Side-chain edits to a nanobody against a pentatricopeptide repeat protein

The target was a pentatricopeptide repeat-containing protein from the flowering plant group Pentapetalae, and the sequence used may be just one domain of it. Its site consisted of helical surfaces, mixing hydrophobic and polar side chains, and a glycine-containing loop.

Target sequence: MKTIFEEIEIAKRQYGKLNTIVMNAVLEACVHCGDIDSALRIFDQMSKPESCGVDGVTYGTLLKGLGEARRIDEAFQLLESIEQGIAVGSPKLSAPLICGLLNALIEAGDLRRANGLLARYGFVLHEGGSPSILLYNLLMKGYISTGFPQTALTVHEEILRQGLNPDRLTYNTLIFACVKTEKLDAAMLFF

Starting binder, a nanobody of 122 residues: QVQLVESGGGLVQAGGSLRLSCAASGSIFGLNGMGWYRQAPGKQRELVAVISRDGSTDYADSVEGRSTISSDNAKNTVYLQLSSLKPEDTAVYYCNAILIRLGPDLVIKNYWGQGTQVTVSS

This is the structural model for those sequences.
């Protein structure tokens, strides 16, 4: 029994990708618990030349954690390192990376930086030349949480004009916005 | 209100070059970026190249190394230079501009041109 576990640990170390998967799970647990400093220390250990290495999941978890901890300048520095090609592991920009930071900026009320992010990286959030449903859902949630639920309803009108398919999250967000604006009749139409 | 007008399409032989132009007839201040998309018959519209307001560019893998997107902000015009053209580059090329401005008055605008045909013969 003990020897079998030792052999599993040796195999995990020999397959560095397995160690990255395990460490990404630990890193996400740290972020989920609000401990971004431990997540950053884990990232530093993963990045060392003799270690398991980092991948896109690693960076996505870090950006989410930095955004939730309101460490926005560090998140932007990380994004710039990815864009410039100097980030460890050679990650690529992706919609999940950008959406994580955009959400944090909107919830903090930092609309100037949120607009800047959209101006610089907005193309990552587009599908076929239109904003993605992920971006629209993020905008609806942000306007509700910052006290503008009527604006969230206008986002829904834009979703329909673009021919996008609302999903369950879209409808749940709309119902909440209608309640906030005392538009119960409109909310009942979405059932 | 922004109108987008494409030009520069046409018939070209394989290995040739074309320069597509997209002129915006209104203010482009605050646009998140302008880009080129293409749609071949029976296929979904796909990205070709984008240029952001700050001058950053990105290219689809299928045209990287064979294309250059640029802008003339004084003329509100974006250009797409295509070289080493292949028959598989045959498509309708569309200019696109997207504006998202967050604030008390949310602005979301999605502008498309009518398209310009590019046909590459072998």
């Amino acid at each position: 029994m003990k020897t079998i576990f030792e052999e599993i640990e040796i195999a995990k170390r020999q397959y560095g990708k397995l160690n990255t998967i395990v460490m990404n799970a630990v890193l996400e647990a740290c972020v989920h618990c609000g401990d971004i400093d431990s997540a950053l220390r884990i990232f530093d250990q993963m990045s060392k030349p003799e270690s398991c290495g980092v991948d896109g999941v690693t960076y996505g978890t870090l950006l989410k954690g930095l955004g939730e901890a309101r460490r926005i300048d560090e998140a932007f520095q990380l994004l710039e390192s990815i864009e410039q090609g100097i980030a460890v592991g050679s990650p690529k920009l992706s919609a999940p990376l950008i959406c994580g930071l955009l959400n944090a900026l909107i919830e903090a009320g930092d609309l100037r930086r949120a607009n800047g992010l959209l101006a610089r990286y907005g193309f990552v959030l587009h599908e076929g030349g239109s904003p993605s449903i992920l971006l629209y859902n993020l905008l609806m949630k942000g306007y509700i949480s910052t006290g503008f639920p009527q604006t969230a309803l206008t986002v829904h009108e834009e979703i329909l004009r673009q021919g996008l398919n609302p999903d369950r999250l879209t409808y749940n967000t709309l119902i909440f916005a209608c309640v906030k604006t005392e538009k119960l009749d409109a909310a009942m139409l979405f059932f | 209100q922004v109108q987008l007008v494409e030009s520069g399409g046409g018939l070209v032989q394989a290995g040739g070059s074309l320069r597509l132009s997209c002129a915006a007839s209104g203010s482009i201040f605050g646009l998140n970026g302008m880009g080129w998309y293409r749609q071949a018959p029976g296929k979904q519209r796909e990205l070709v190249a984008v240029i952001s307001r700050d001058g950053s560019t990105d290219y689809a893998d299928s045209v990287e190394g064979r294309s250059t997107i640029s802008s003339d902000n004084a003329k509100n015009t974006v250009y797409l230079q295509l070289s080493s053209l292949k028959p598989e580059d045959t498509a309708v090329y569309y200019c696109n501009a997207i504006l998202i401005r967050l604030g008390p008055d949310l602005v979301i605008k999605n502008y498309w041109g009518q398209g310009t045909q590019v046909t590459v013969s072998s």

All structures and binding changes described here were computed predictions, and none was measured. Each mutant was made from the best design so far, called the template, and compared with it.

In the starting model, the binder's CDR2 lay against target R120 and F123, and its CDR1 touched target L118. CDR3 reached across the helices around target N115, L139 and Y143, and joined the framework in covering the target loop from H126 to P131.

Mutant 1. The edit was L to V at position 106 in CDR3, where the leucine rested on target Y143 and T151. This likely made the nanobody a tighter binder, and the mutant became the template. Valine kept both contacts, so the shorter, branched side chain may simply have fitted this surface more easily. The contacts offered no clearer explanation.

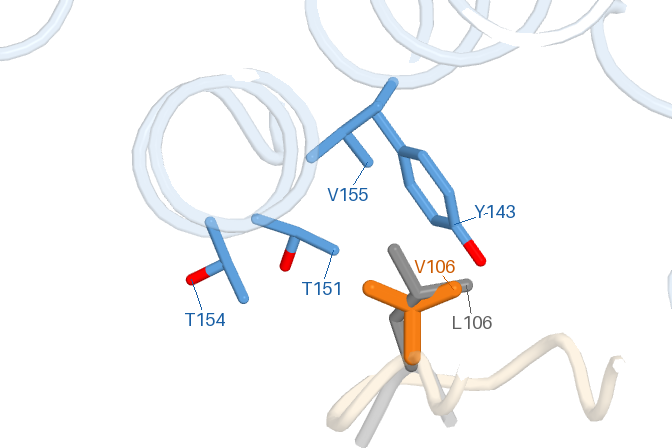
L to V at binder position 106, with the old side chain in gray, the new one in orange, and target Y143, T151, T154 and V155 in blue. Here and below, any dashes link polar atoms that lie close in one sampled model; the text goes by what most predictions agree on, which may be fewer bonds.

Mutant 2. The edits were S to H at position 56 in CDR2 and L to T at position 102 in CDR3. The serine hydrogen-bonded to target E83 and touched F123, while the leucine sat among target I106, N115, L118 and L139. The predicted binding outlook was strongly negative, and the template stayed. The model could not place this mutant reliably, leaving no contacts to inspect. A small, polar threonine would probably fill the leucine's largely hydrophobic pocket poorly, but the histidine could also have been responsible.

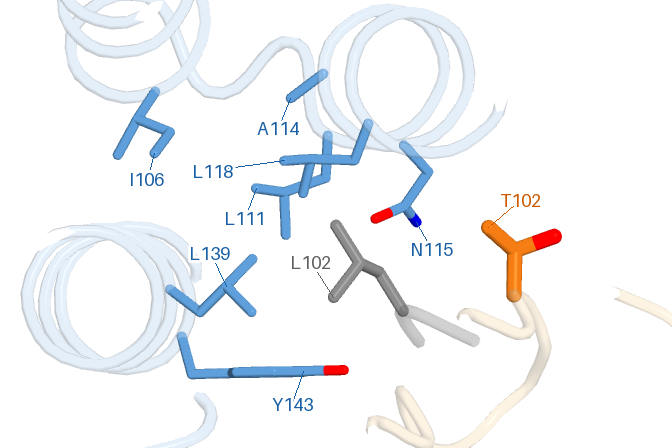
L to T at binder position 102, with target I106, N115, L118 and L139.

Mutant 3. D to E at position 54 in CDR2 was paired with V to N at position 106 in CDR3. The aspartate formed a salt bridge with target R120, and the valine lay on target Y143 and T151. The pair was predicted to destabilize the complex and was dropped. Binder E54 only grazed target R120 despite keeping its charge, and binder N106 hardly reached target Y143. Either the lost salt bridge or the lost nonpolar packing could have accounted for the decline.

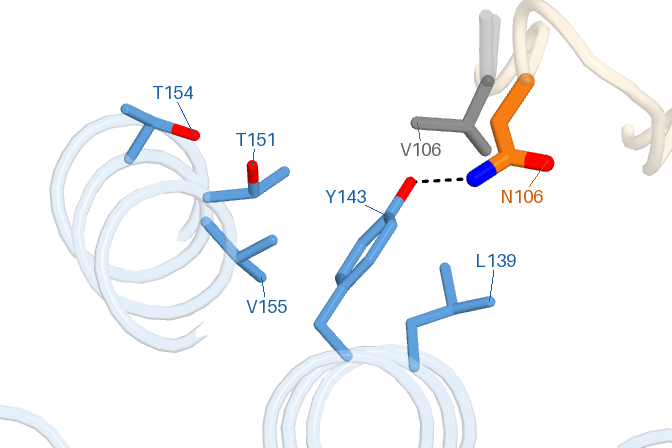
V to N at binder position 106, with target Y143, T151 and V155.

Mutant 4. The edit was D to Y at position 58, a CDR2 residue that leaned on target F123. In silico, affinity was about the same, so the template was retained. Tyrosine also leaned on target F123, while contacts elsewhere were both gained and lost. An aromatic ring apparently offered little here beyond what aspartate supplied.

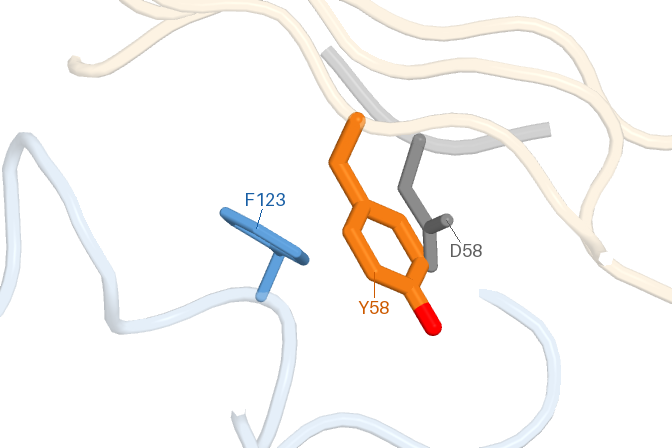
D to Y at binder position 58, with target F123.

Mutant 5. The edits were G to N at position 33 in CDR1 and S to T at position 56 in CDR2. The glycine had no consistent target contact, and the serine met target E83 and F123. What the pair produced in the model was tighter binding, and both joined V106 in the template. Binder N33 hydrogen-bonded to target H126. Binder T56 kept the serine's contacts, packed against target E83 and added a hydrogen bond to target R120. The new amide plausibly bridged a gap, while threonine preserved a hydroxyl and added a methyl group, but their contributions could not be separated.

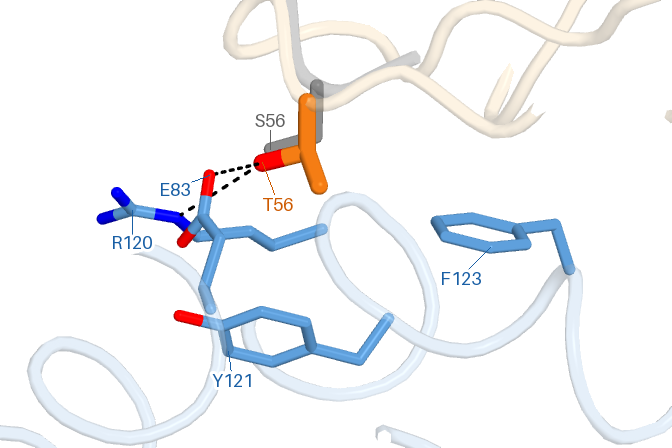
S to T at binder position 56, with target E83, R120, Y121 and F123.

Mutant 6. T to I at position 57 in CDR2 came with L to Q at position 102 in CDR3. The threonine made no lasting contact, whereas the leucine occupied the pocket lined by target I106, L118 and L139. The computed outcome for binding was a steep decline, and neither edit was kept. No dependable bound arrangement emerged. A polar amide in a hydrophobic pocket seemed the likelier cause, echoing mutant 2, although neither mutant changed position 102 alone.

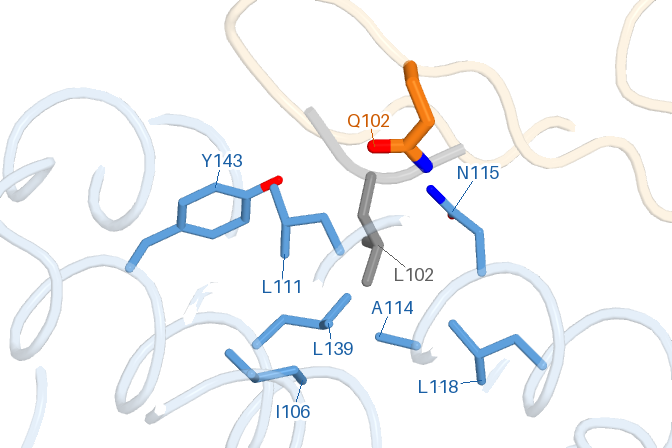
L to Q at binder position 102, with the mutant laid onto the template's pose beside target I106, N115, L118 and L139.

Mutant 7. The edit was I to N at position 100 in CDR3, where the isoleucine lightly brushed target N115, L118, H126, P131 and L135. This likely made the nanobody a much looser binder than the template, and it was discarded. Asparagine made only glancing contacts with target L118, G122 and H126. The hydrogen bonds from binder N33 to target H126 and from binder G103 to target Y143 disappeared. Despite its light contacts, isoleucine may have steadied the loop over a mostly nonpolar patch that could not satisfy an amide.

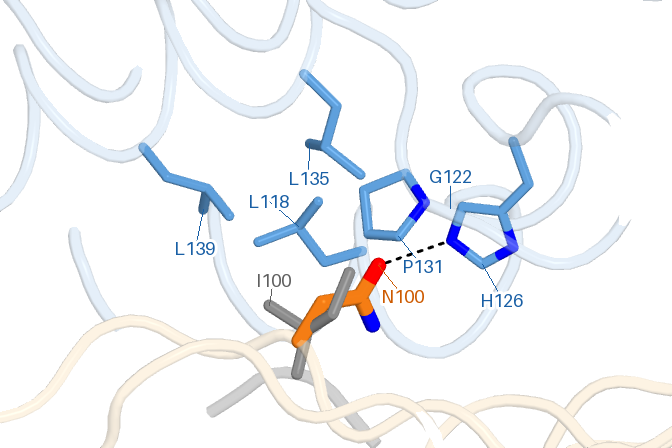
I to N at binder position 100, with target L118, H126, P131 and L135.

Mutant 8. The edits were S to H at position 52 in CDR2 and G to A at position 103 in CDR3. The serine nestled against target R120 and F123 and hydrogen-bonded to the R120 backbone, while the glycine's backbone bonded to target Y143. The outlook for binding was likely negative, and the template stood. Histidine still engaged target R120 and F123, but the bond from binder N33 to target H126 was lost. Alanine touched target L111 and gave up the bond to Y143. Added bulk at either position could have shifted the loops.

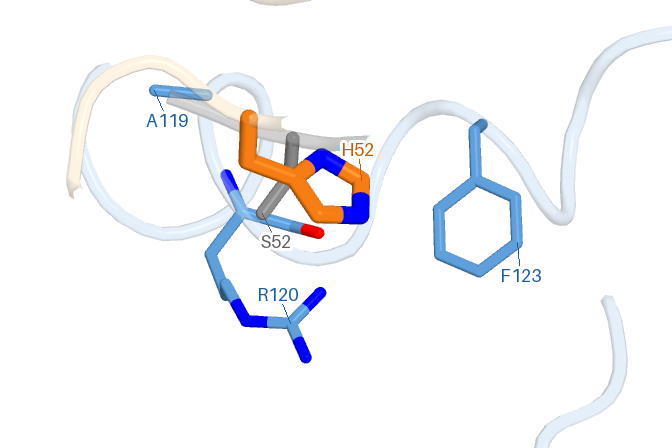
S to H at binder position 52, with target A119, R120 and F123.

Mutant 9. S to Q at position 52 changed only that CDR2 serine beside target R120 and F123. The modelled complex was destabilized, and the edit was not kept. Glutamine hydrogen-bonded to the target backbone at R120 and F123, yet binder T56 and D58 both came away from target F123, and binder D54 sat near the similarly charged target E83. The longer side chain seemed to make its own bonds at its neighbors' expense.

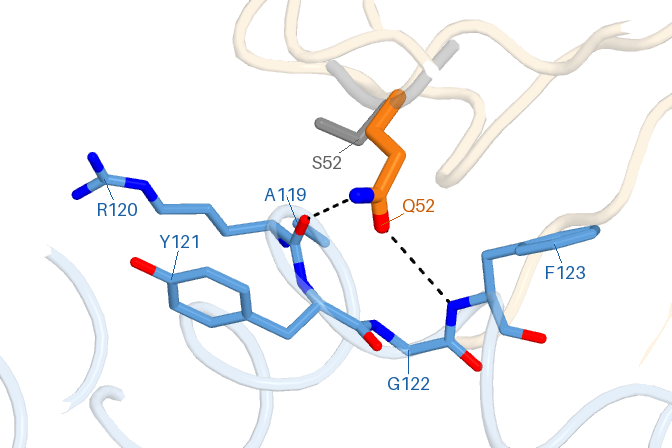
S to Q at binder position 52, with target A119 through F123.

Mutant 10. The edit was T to F at position 57, a CDR2 residue with no regular target partner. In silico, it did not appreciably alter affinity, and the template remained. The ring only skimmed target F123, suggesting that this side chain pointed mostly away from the interface.

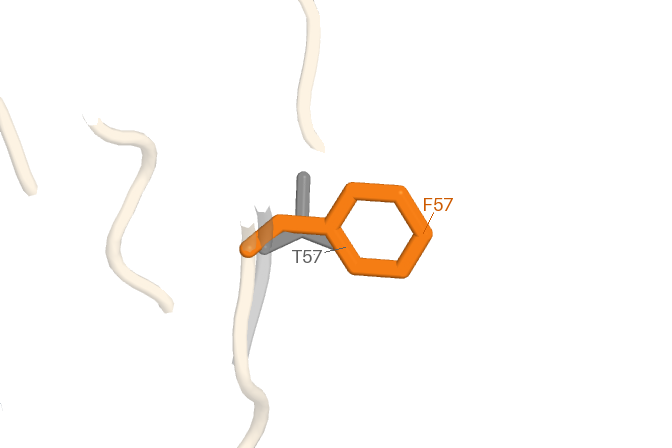
T to F at binder position 57, with no target residue close enough to be drawn.

Mutant 11. The edit was S to Y at position 52, replacing the CDR2 serine that bonded to the backbone of target R120. What it produced was far weaker predicted binding, and it was set aside. Tyrosine lost that bond and lay on target G122, F123 and H126, while framework Y37 of the binder changed its hold on target G128 and G129. The ring was probably too large for the serine's space and displaced the surrounding interface.

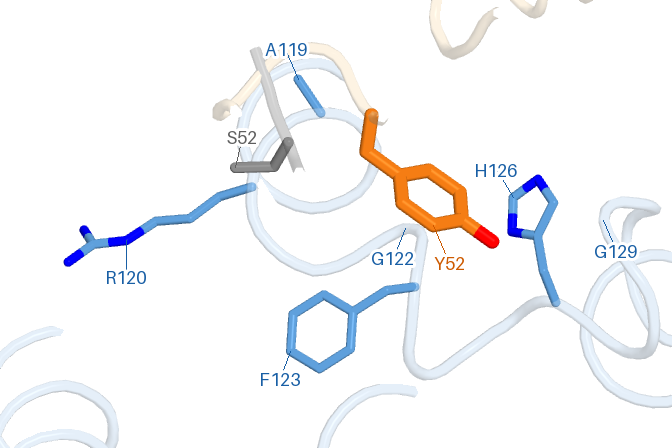
S to Y at binder position 52, with target R120, G122, F123 and H126.

Mutant 12. The edit was L to M at position 102 in CDR3, where leucine contacted target I106, N115, L118 and L139. The computed outcome for binding was essentially no change, so leucine stayed. Methionine kept the backbone hydrogen bond to target N115 and packed among target I106, L111, L118, L139 and Y143. The pocket appeared to accept another hydrophobic side chain of similar size without rewarding its longer reach.

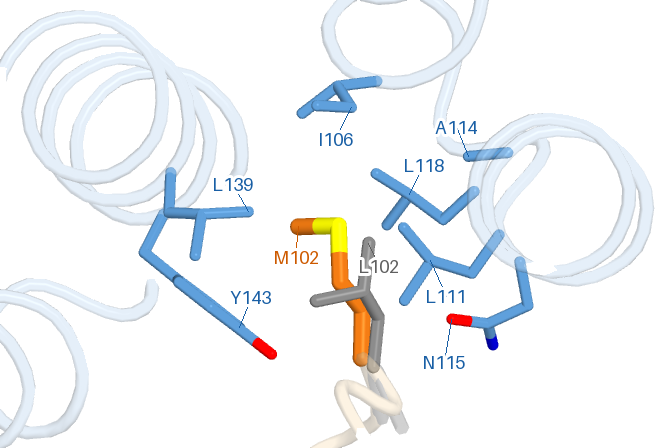
L to M at binder position 102, with target I106, L111, L118, L139 and Y143.

Mutant 13. The edit was G to P at position 103, where the CDR3 backbone hydrogen-bonded to target Y143. This likely made the nanobody a far looser binder, and the template was unchanged. Proline lay against target Y143, T146 and F148, but the hydrogen bond vanished, and binder I98 came off target S130 and P131. Alanine had lost the same bond in mutant 8, suggesting that the loop relied on a backbone shape most accessible to glycine. Proline also lacks a backbone NH to donate.

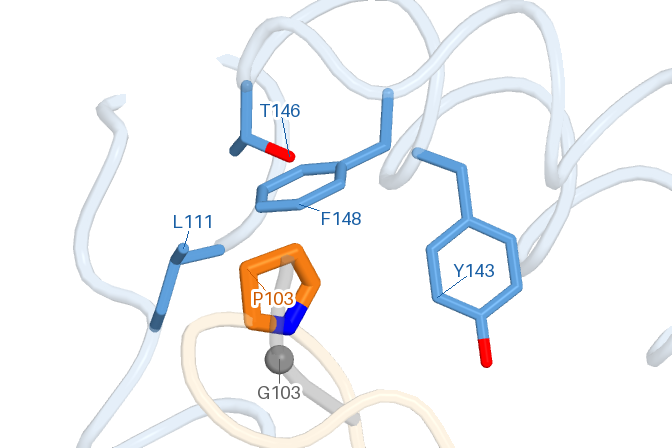
G to P at binder position 103, with target L111, Y143, T146 and F148.

Mutant 14. The edit was N to S at position 110, near the end of CDR3. The asparagine hydrogen-bonded to the backbone of target G129 and rested on S130. The predicted binding outlook was negative, and asparagine was retained. Serine came only into marginal contact with target G129, S130 and Q162. Although still polar, it was probably too short to make the bond.

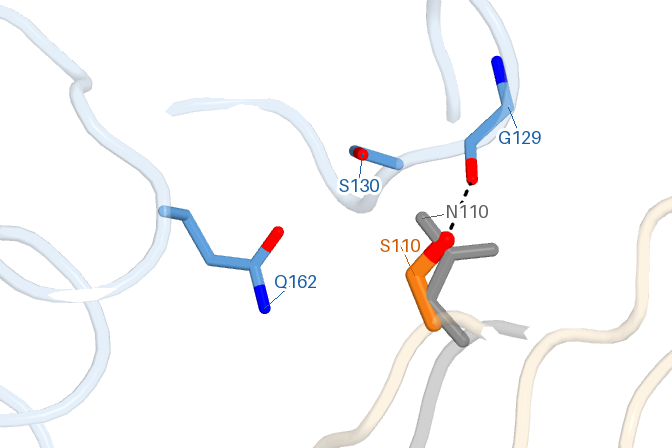
N to S at binder position 110, with target G129, S130 and Q162.

Mutant 15. The edits, both in CDR2, were S to F at position 52 and D to V at position 54. In this template both old residues touched target R120, and the serine also bonded to its backbone and met target F123. The pair was computed to destabilize the complex and was not adopted. Valine stayed against target R120, but phenylalanine lay on target F123 and H126 with no hydrogen bond, and binder Y37 lost its packing on target G128 and G129. Crowding at position 52 would fit the earlier mutants, though removing the charge beside target R120 may have contributed.

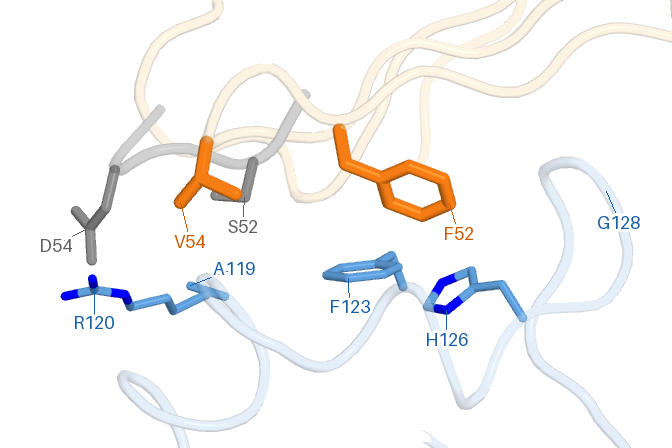
S to F at binder position 52 and D to V at position 54, with target R120, F123 and H126.

Mutant 16. The edit was T to V at position 57 in CDR2, where threonine had no persistent target contact. In silico, affinity stayed about level, and the template was kept. Valine likewise did not engage the target, consistent with a position outside the interface. Its tolerance of valine and phenylalanine pointed further toward position 102 as the source of the decline in mutant 6.

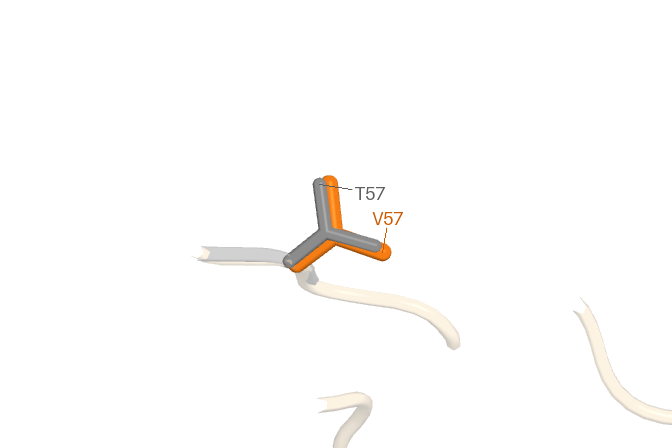
T to V at binder position 57, with no target residue near enough to be drawn.

The best design overall was mutant 5, carrying L to V at position 106, G to N at position 33 and S to T at position 56. It was predicted to bind far better than the starting nanobody, and its interface was modelled with confidence.

Final sequence: QVQLVESGGGLVQAGGSLRLSCAASGSIFGLNNMGWYRQAPGKQRELVAVISRDGTTDYADSVEGRSTISSDNAKNTVYLQLSSLKPEDTAVYYCNAILIRLGPDVVIKNYWGQGTQVTVSS

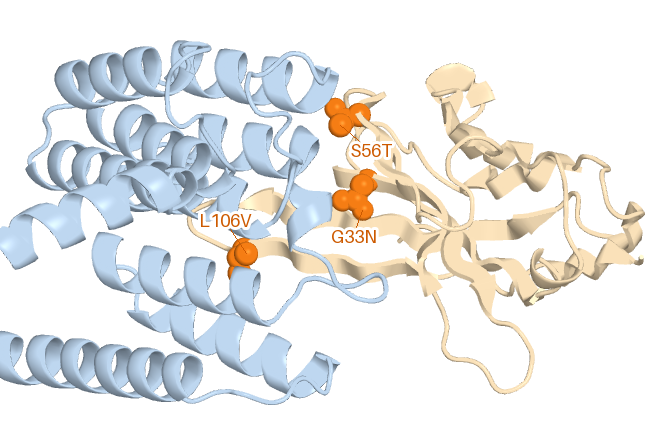
The whole final complex, with the target in pale blue, the binder in pale orange and the side chains that differ from the start as orange spheres.

Against the target's helices, the predictions favored nonpolar side chains in CDR3: isoleucine at binder position 100, leucine or methionine at 102 for the pocket of target I106, L118 and L139, and valine at 106 on target Y143, T151 and V155. Glycine at binder position 103 preserved the backbone bond to target Y143. At the target loop, they favored asparagine at binder position 110, long enough to reach the backbone of target G129. Binder Y37, N96, I98 and W112 also held this loop but were never edited.

Around target R120 and F123, the predictions favored a small serine at binder position 52. They also favored binder N33 and T56 as a pair, the first hydrogen-bonding to target H126 and the second to target E83 and R120. Binder D54 was only edited in combination, so its importance remained uncertain, while the single edits at 57 and 58 made little difference. The changes to avoid, by these predictions, were added bulk at binder position 52, polar side chains at 100 and probably at 102 and 106, replacement of glycine at 103, and a shorter side chain at 110.